Antibody Fv variants against a Ribonuclease R winged-helix domain-containing protein

The starting design was an antibody Fv modelled against a Ribonuclease R winged-helix domain-containing protein, with its heavy chain over one of the target's loops and its light chain over the target's N-terminus.

Target sequence (possibly one domain of the protein): MSLKDGLILEFLDEHDLELPAKPLYRNLNRHGHEIGYSTVRQRLKELEKHGLLEKVDEAGYYHLTTEGKAYLAGELELNDIE

Starting design: VH: QVQLQESGPGLVKPSETLSLTCTVSGFSVSDYSFHWVRQAPGKGLEWLGVIYTDGRTYYNTPFTSRLTISVDTSKNQFSLKLSSVTAADTAVYYCARLKRHTLDHWGQGTLVTVSS VL: EIVLTQSPDFQSVTPKEKVTITCRASQSVSYGLHWYQQKPDQSPKLLIKHILELMSGIPSRFSGSGSGTDFTLTINSLEAEDAATYYCQQSFIRLYTFGQGTKLEIK

Residues are numbered sequentially along each chain. All structures and changes in binding were predicted computationally, and none was measured.

Heavy S33, Y52, T53 and R56 gathered around E75 in the target loop, with the like-charged heavy D54 close by. The third heavy-chain binding loop, CDR-H3, reached target D13, Y71, L72 and G74. Light S30, Y31 and L52 covered the target's N-terminal residues, while light R94 met target E77 and D80. This was the first working design, the best so far against which a trial was judged.

1. Heavy H101F replaced a CDR-H3 histidine that lay against target Y71 and G74 and hydrogen-bonded to the Y71 backbone. Predicted affinity decreased sharply, and the variant could not be placed reliably on the target. Phenylalanine keeps a flat ring but has no ring nitrogens, so losing the hydrogen bond probably contributed.

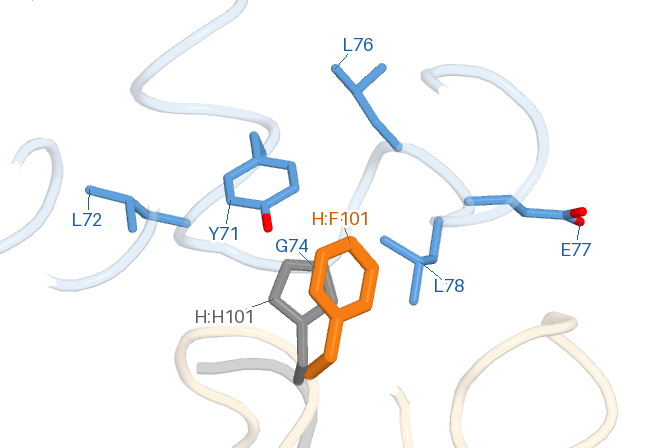
Heavy H101F near target Y71, G74 and E77, with the old side chain in gray, the new one in orange and target residues in blue. These views use one predicted model apiece and draw its polar contacts as dashes; only those that persist from model to model count as bonds in the text.

2. Heavy S33T added a methyl group to a CDR-H1 serine that rested against target E75. The result was a decrease in predicted affinity, with no dependable model of the complex. Since threonine retains the hydroxyl, the likely difficulty was fitting a branched side chain so close to the target loop.

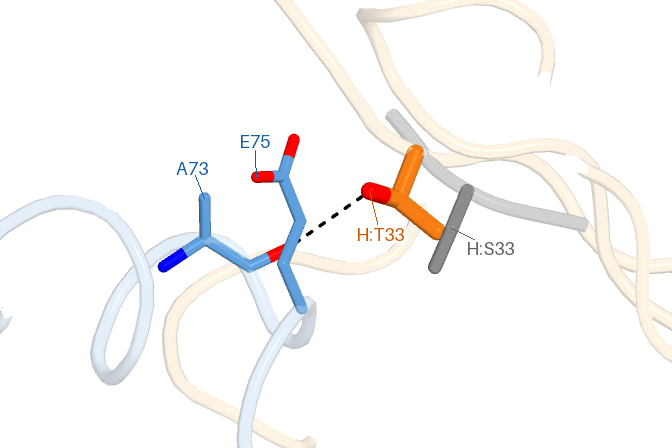
Heavy S33T beside target A73 and E75.

3. Heavy S33R + light I93L changed the same serine next to target E75, along with a CDR-L3 isoleucine that only grazed target E77. Predicted affinity decreased steeply, and the binding geometry was uncertain. A long arginine may have crowded the space that serine occupied, although its effect could not be separated from that of the light-chain mutation.

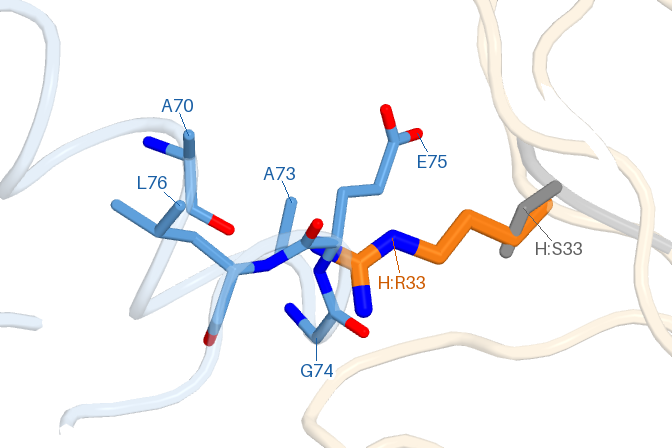
Heavy S33R laid onto the earlier design's pose, with target A73, G74 and E75.

4. Heavy S33E put an acidic side chain in place of the serine touching target E75. This decreased predicted affinity. No trustworthy pose emerged, but repulsion between the two glutamates is plausible. With neutral, basic and acidic replacements all faring worse, added size was the simplest shared explanation.

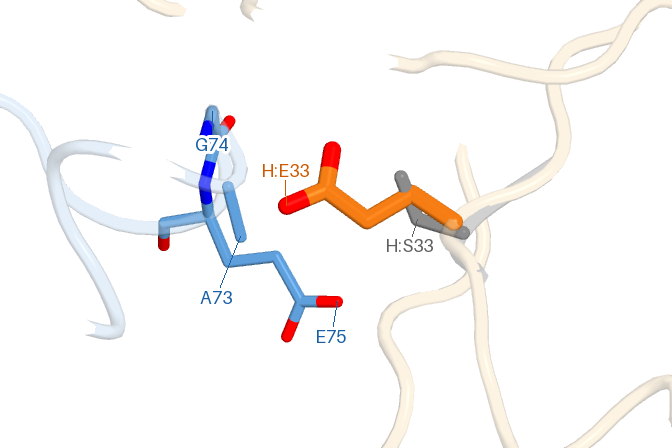
Heavy S33E superimposed on the earlier design's pose, near target A73, G74 and E75.

5. Light Y31Q exchanged a CDR-L1 tyrosine that lay across target M1, S2 and L3 and hydrogen-bonded to target Y71. A large decrease in predicted affinity followed, and the new contacts could not be assigned. Glutamine can form hydrogen bonds, but it probably could not replace the broad ring surface covering the target's N-terminus.

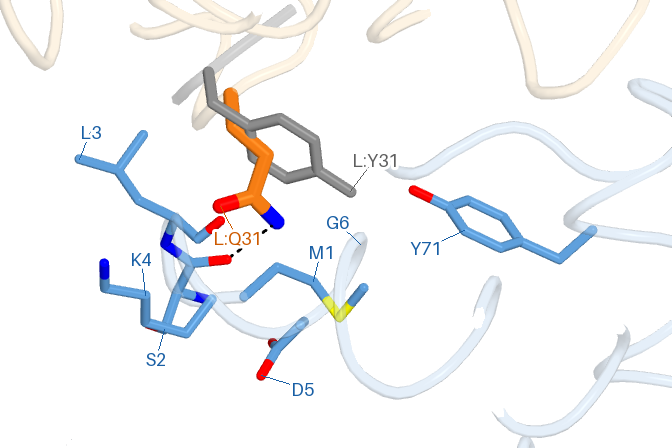
Light Y31Q among target M1, S2, L3 and Y71.

6. Light Y31N placed a shorter amide at the tyrosine that spanned the target's N-terminus and Y71. Predicted affinity again decreased sharply, without a well-defined complex. Asparagine has neither the reach nor the surface of tyrosine, and the two amide results suggested that polarity alone was insufficient here.

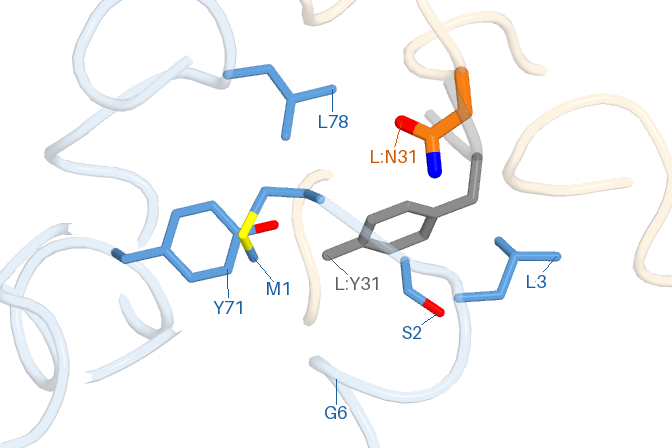
Light Y31N with target M1, S2, L3, Y71 and L78.

7. Heavy L98V shortened a CDR-H3 leucine that sat against target G74. Predicted affinity decreased, and the variant's placement was unresolved. Glycine leaves its backbone open to close packing, and valine, one carbon shorter than leucine and branched nearer the main chain, may have fitted that surface less well.

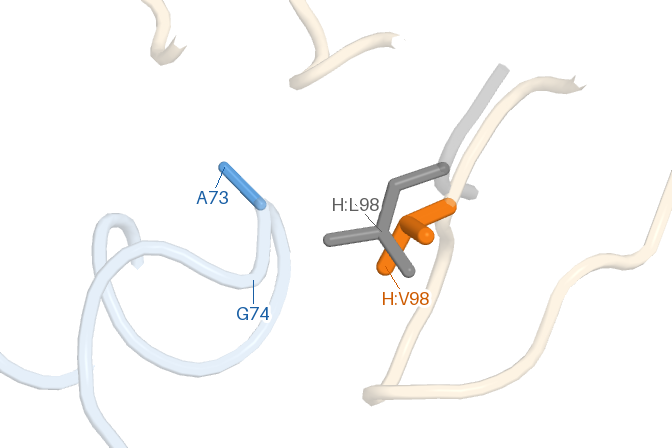
Heavy L98V next to target A73 and G74.

8. Heavy R100M replaced a CDR-H3 arginine that formed a salt bridge with target D13 and leaned on target L72. The mutation decreased predicted affinity and left no reliable pose. Methionine is long and flexible, but its side chain cannot donate a hydrogen bond, which probably made it a poor partner for this acidic helix face.

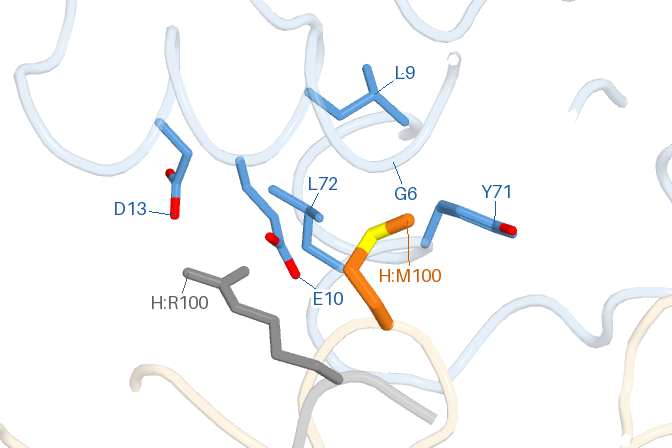
Heavy R100M facing target E10, D13 and L72.

9. Heavy Y52Q substituted glutamine for a CDR-H2 tyrosine in contact with target E75. There was a decrease in predicted affinity. The model was too uncertain to show why, though a flexible polar side chain may have packed less effectively against the target loop.

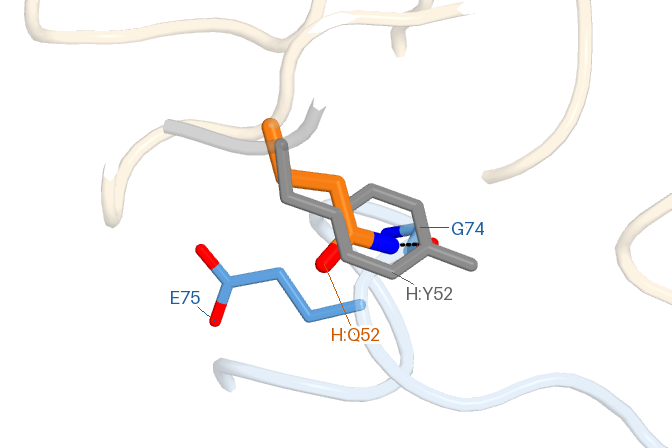
Heavy Y52Q alongside target G74 and E75.

10. Heavy Y52D + light L52I altered both the tyrosine on target E75 and a CDR-L2 leucine on target L3. Predicted affinity decreased greatly, and no convincing arrangement was found. Aspartate would add negative charge near target E75 and heavy D54, making repulsion a reasonable guess, but the reshaped light-chain side chain could also have contributed.

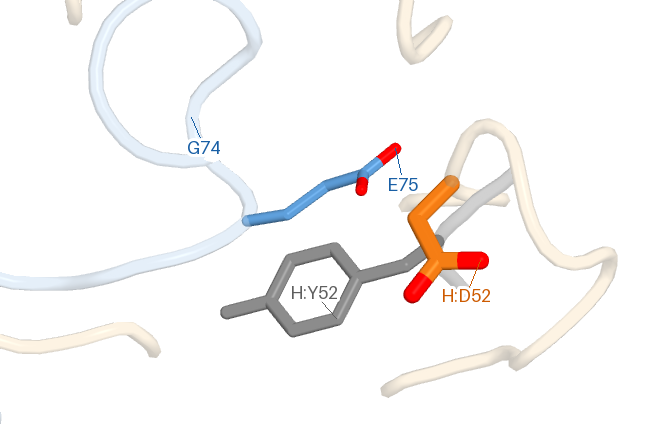
Heavy Y52D near target G74 and E75.

11. Heavy T53R changed a CDR-H2 threonine that touched target E75 and hydrogen-bonded to it through both backbone and side chain. Predicted affinity increased, and the variant became the working design. The arginine kept the backbone bond, formed a salt bridge with target E75 and lay against both it and target A73. Pairing the glutamate with a positive charge probably drove the gain. Nearby, heavy S33 left target E75 to hydrogen-bond with the target A73 backbone, heavy H101 traded contact with target G74 for packing and a hydrogen bond at target E77, and heavy R56 lost its bond to the target E75 backbone.

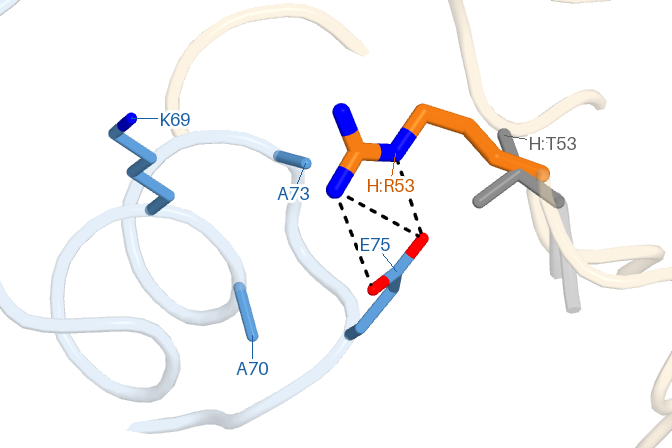
Heavy T53R with target K69, A70, A73 and E75.

12. Light Y31Q + light E53F was made on the design carrying heavy R53. There, the tyrosine covered target M1, S2, L3 and L78 and hydrogen-bonded to the S2 backbone, while the CDR-L2 glutamate just brushed target L3. Predicted affinity decreased sharply, with no credible pose. Light Y31Q had been costly by itself, so losing the tyrosine was the likelier cause.

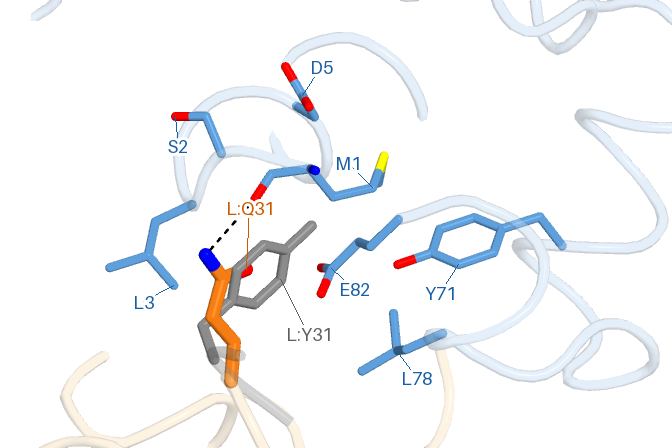
Light Y31Q beside target M1, S2, L3 and L78.

13. Light S91Q enlarged a CDR-L3 serine that made only glancing contact with target E77 and L78. The decrease in predicted affinity was large, and the complex could not be modelled with confidence. Such faint contacts do not explain the loss, although glutamine may simply have lacked room.

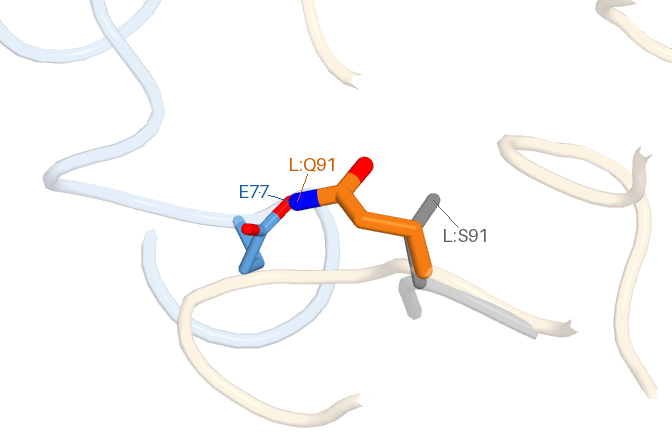
Light S91Q overlaid on the earlier design's pose, next to target E77.

14. Heavy Y52R introduced another arginine into CDR-H2, replacing the tyrosine that now rested on target G74 and E75. Predicted affinity decreased. The arginine hydrogen-bonded to the backbone of both residues, packed against target E75 and formed a salt bridge with target E77, which light R94 also came to touch. However, heavy H101 lost its hold on target E77, and heavy R53 lost contact with target A73. The new interactions may not have repaid the disturbance to their neighbours.

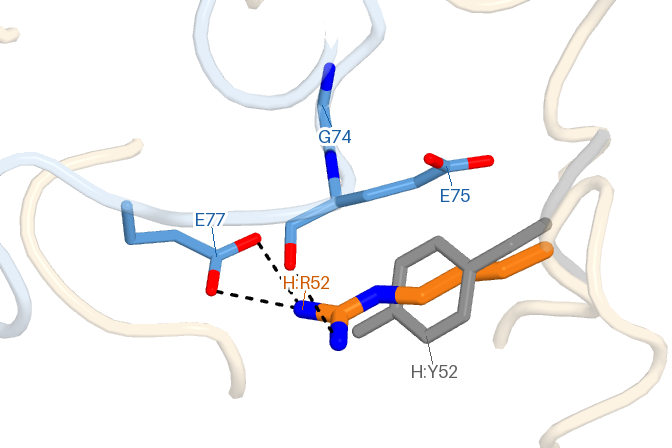
Heavy Y52R among target G74, E75 and E77.

15. Heavy R100Y replaced the CDR-H3 arginine, which in the working design only lay against target E10. Predicted affinity increased greatly, and the mutation joined heavy T53R in the working design. The tyrosine packed against target E10, D13 and L72, hydrogen-bonded to D13 and E14, and made a main-chain hydrogen bond with the L72 backbone. A rigid ring with a polar tip probably suited this site by supplying packing and hydrogen bonding together, as methionine could not. Elsewhere, heavy K99 gained a salt bridge to target E14 and light R94 gained packing and a backbone hydrogen bond at target E77, while heavy L98 and H101 released target G74 and E77, respectively.

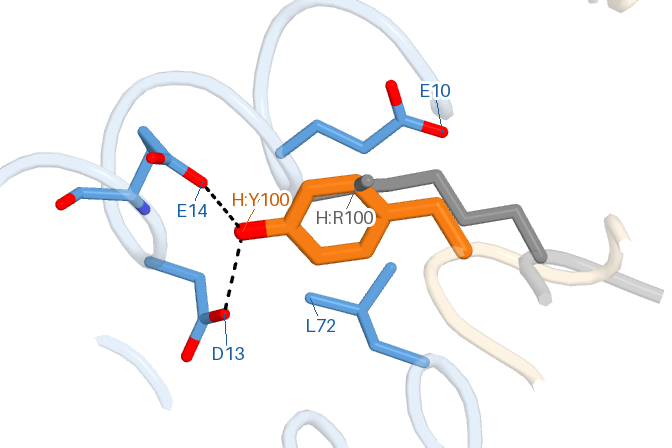
Heavy R100Y with target E10, D13, E14 and L72.

16. Light E53I removed a CDR-L2 negative charge that sat close to target E10. Predicted affinity was essentially unchanged, so the working design kept its glutamate. The isoleucine only skimmed target L3 and L7, and light H50 gained a hydrogen bond to target E10. The repulsion may have been weak to begin with, and the new side chain added little packing.

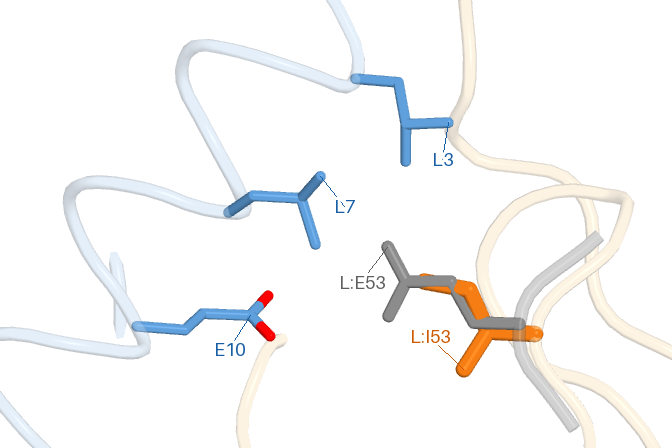
Light E53I near target L3, L7 and E10.

17. Heavy Y52N + light E53V replaced the tyrosine on target G74 and E75 and the glutamate near target E10. The pair left predicted affinity about level and was not carried forward. Asparagine kept contact with target E75, while valine scarcely reached target L3. Either the ring was dispensable in this design or the two mutations offset each other.

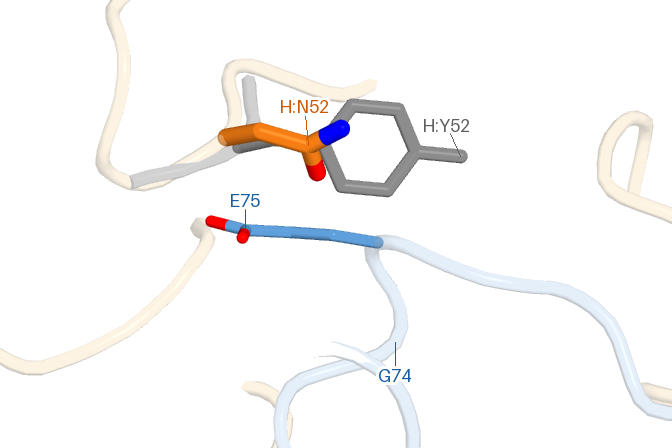
Heavy Y52N beside target G74 and E75.

18. Heavy Y52L + light G32L changed that tyrosine on target G74 and E75 together with a CDR-L1 glycine that had no consistent target contact. Predicted affinity increased, and both mutations entered the working design. Heavy L52 rested against target E75, and light L32 reached target L78. Light S30 regained a hydrogen bond to the target M1 backbone, while heavy S33 lost its bond to target A73. The new contact between hydrophobic leucines is a plausible source of the gain, but neither mutation was tried alone.

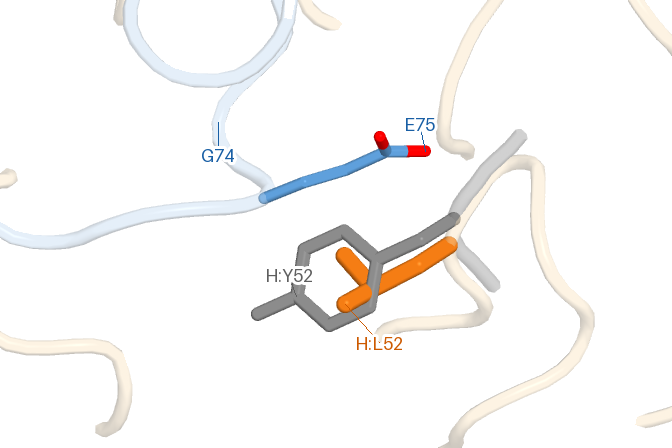
Heavy Y52L next to target G74 and E75.

The best design overall carried heavy Y52L + heavy T53R + heavy R100Y + light G32L. Its predicted affinity was far above that of the start, and its interface was modelled with confidence.

Final design: VH: QVQLQESGPGLVKPSETLSLTCTVSGFSVSDYSFHWVRQAPGKGLEWLGVILRDGRTYYNTPFTSRLTISVDTSKNQFSLKLSSVTAADTAVYYCARLKYHTLDHWGQGTLVTVSS VL: EIVLTQSPDFQSVTPKEKVTITCRASQSVSYLLHWYQQKPDQSPKLLIKHILELMSGIPSRFSGSGSGTDFTLTINSLEAEDAATYYCQQSFIRLYTFGQGTKLEIK

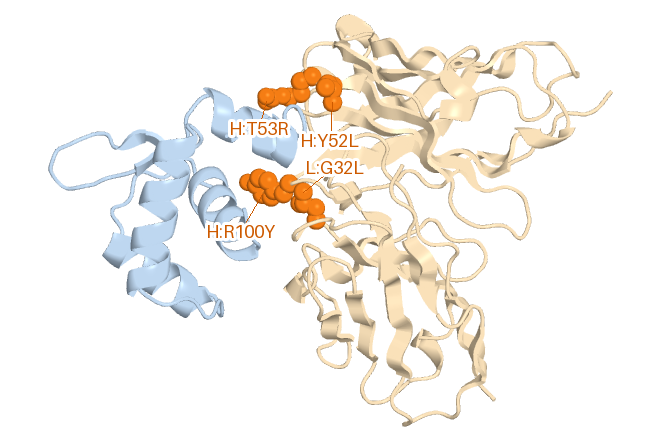
The whole final complex, with the target in pale blue, the binder in pale orange and side chains that differ from the start as orange spheres.

The predictions favor a binder that holds the target's E75 loop, acidic helix face and N-terminus together. At the loop, they favor arginine at heavy 53 to pair with target E75, supported in the final model by heavy R56 on the loop backbone and light R94 on target E77. On the helix, tyrosine at heavy 100 was preferred to arginine, apparently because it both packs and hydrogen-bonds, while light K49 and H50 met target E10. Histidine at heavy 101 was favored for bonding to the target Y71 backbone, and tyrosine at light 31 for covering the N-terminus. Leucines at heavy 52 and light 32 were favored as a pair.

The predictions argue against enlarging the serines at heavy 33 and light 91, putting amides at light 31, shortening heavy L98, or removing side-chain hydrogen bonding at heavy 100 or 101. Removing the charge at light 53 brought no clear benefit. Glutamine and arginine at heavy 52 both decreased predicted affinity, the latter despite a new salt bridge, so even on this acidic surface the value of a positive charge depended on where it sat.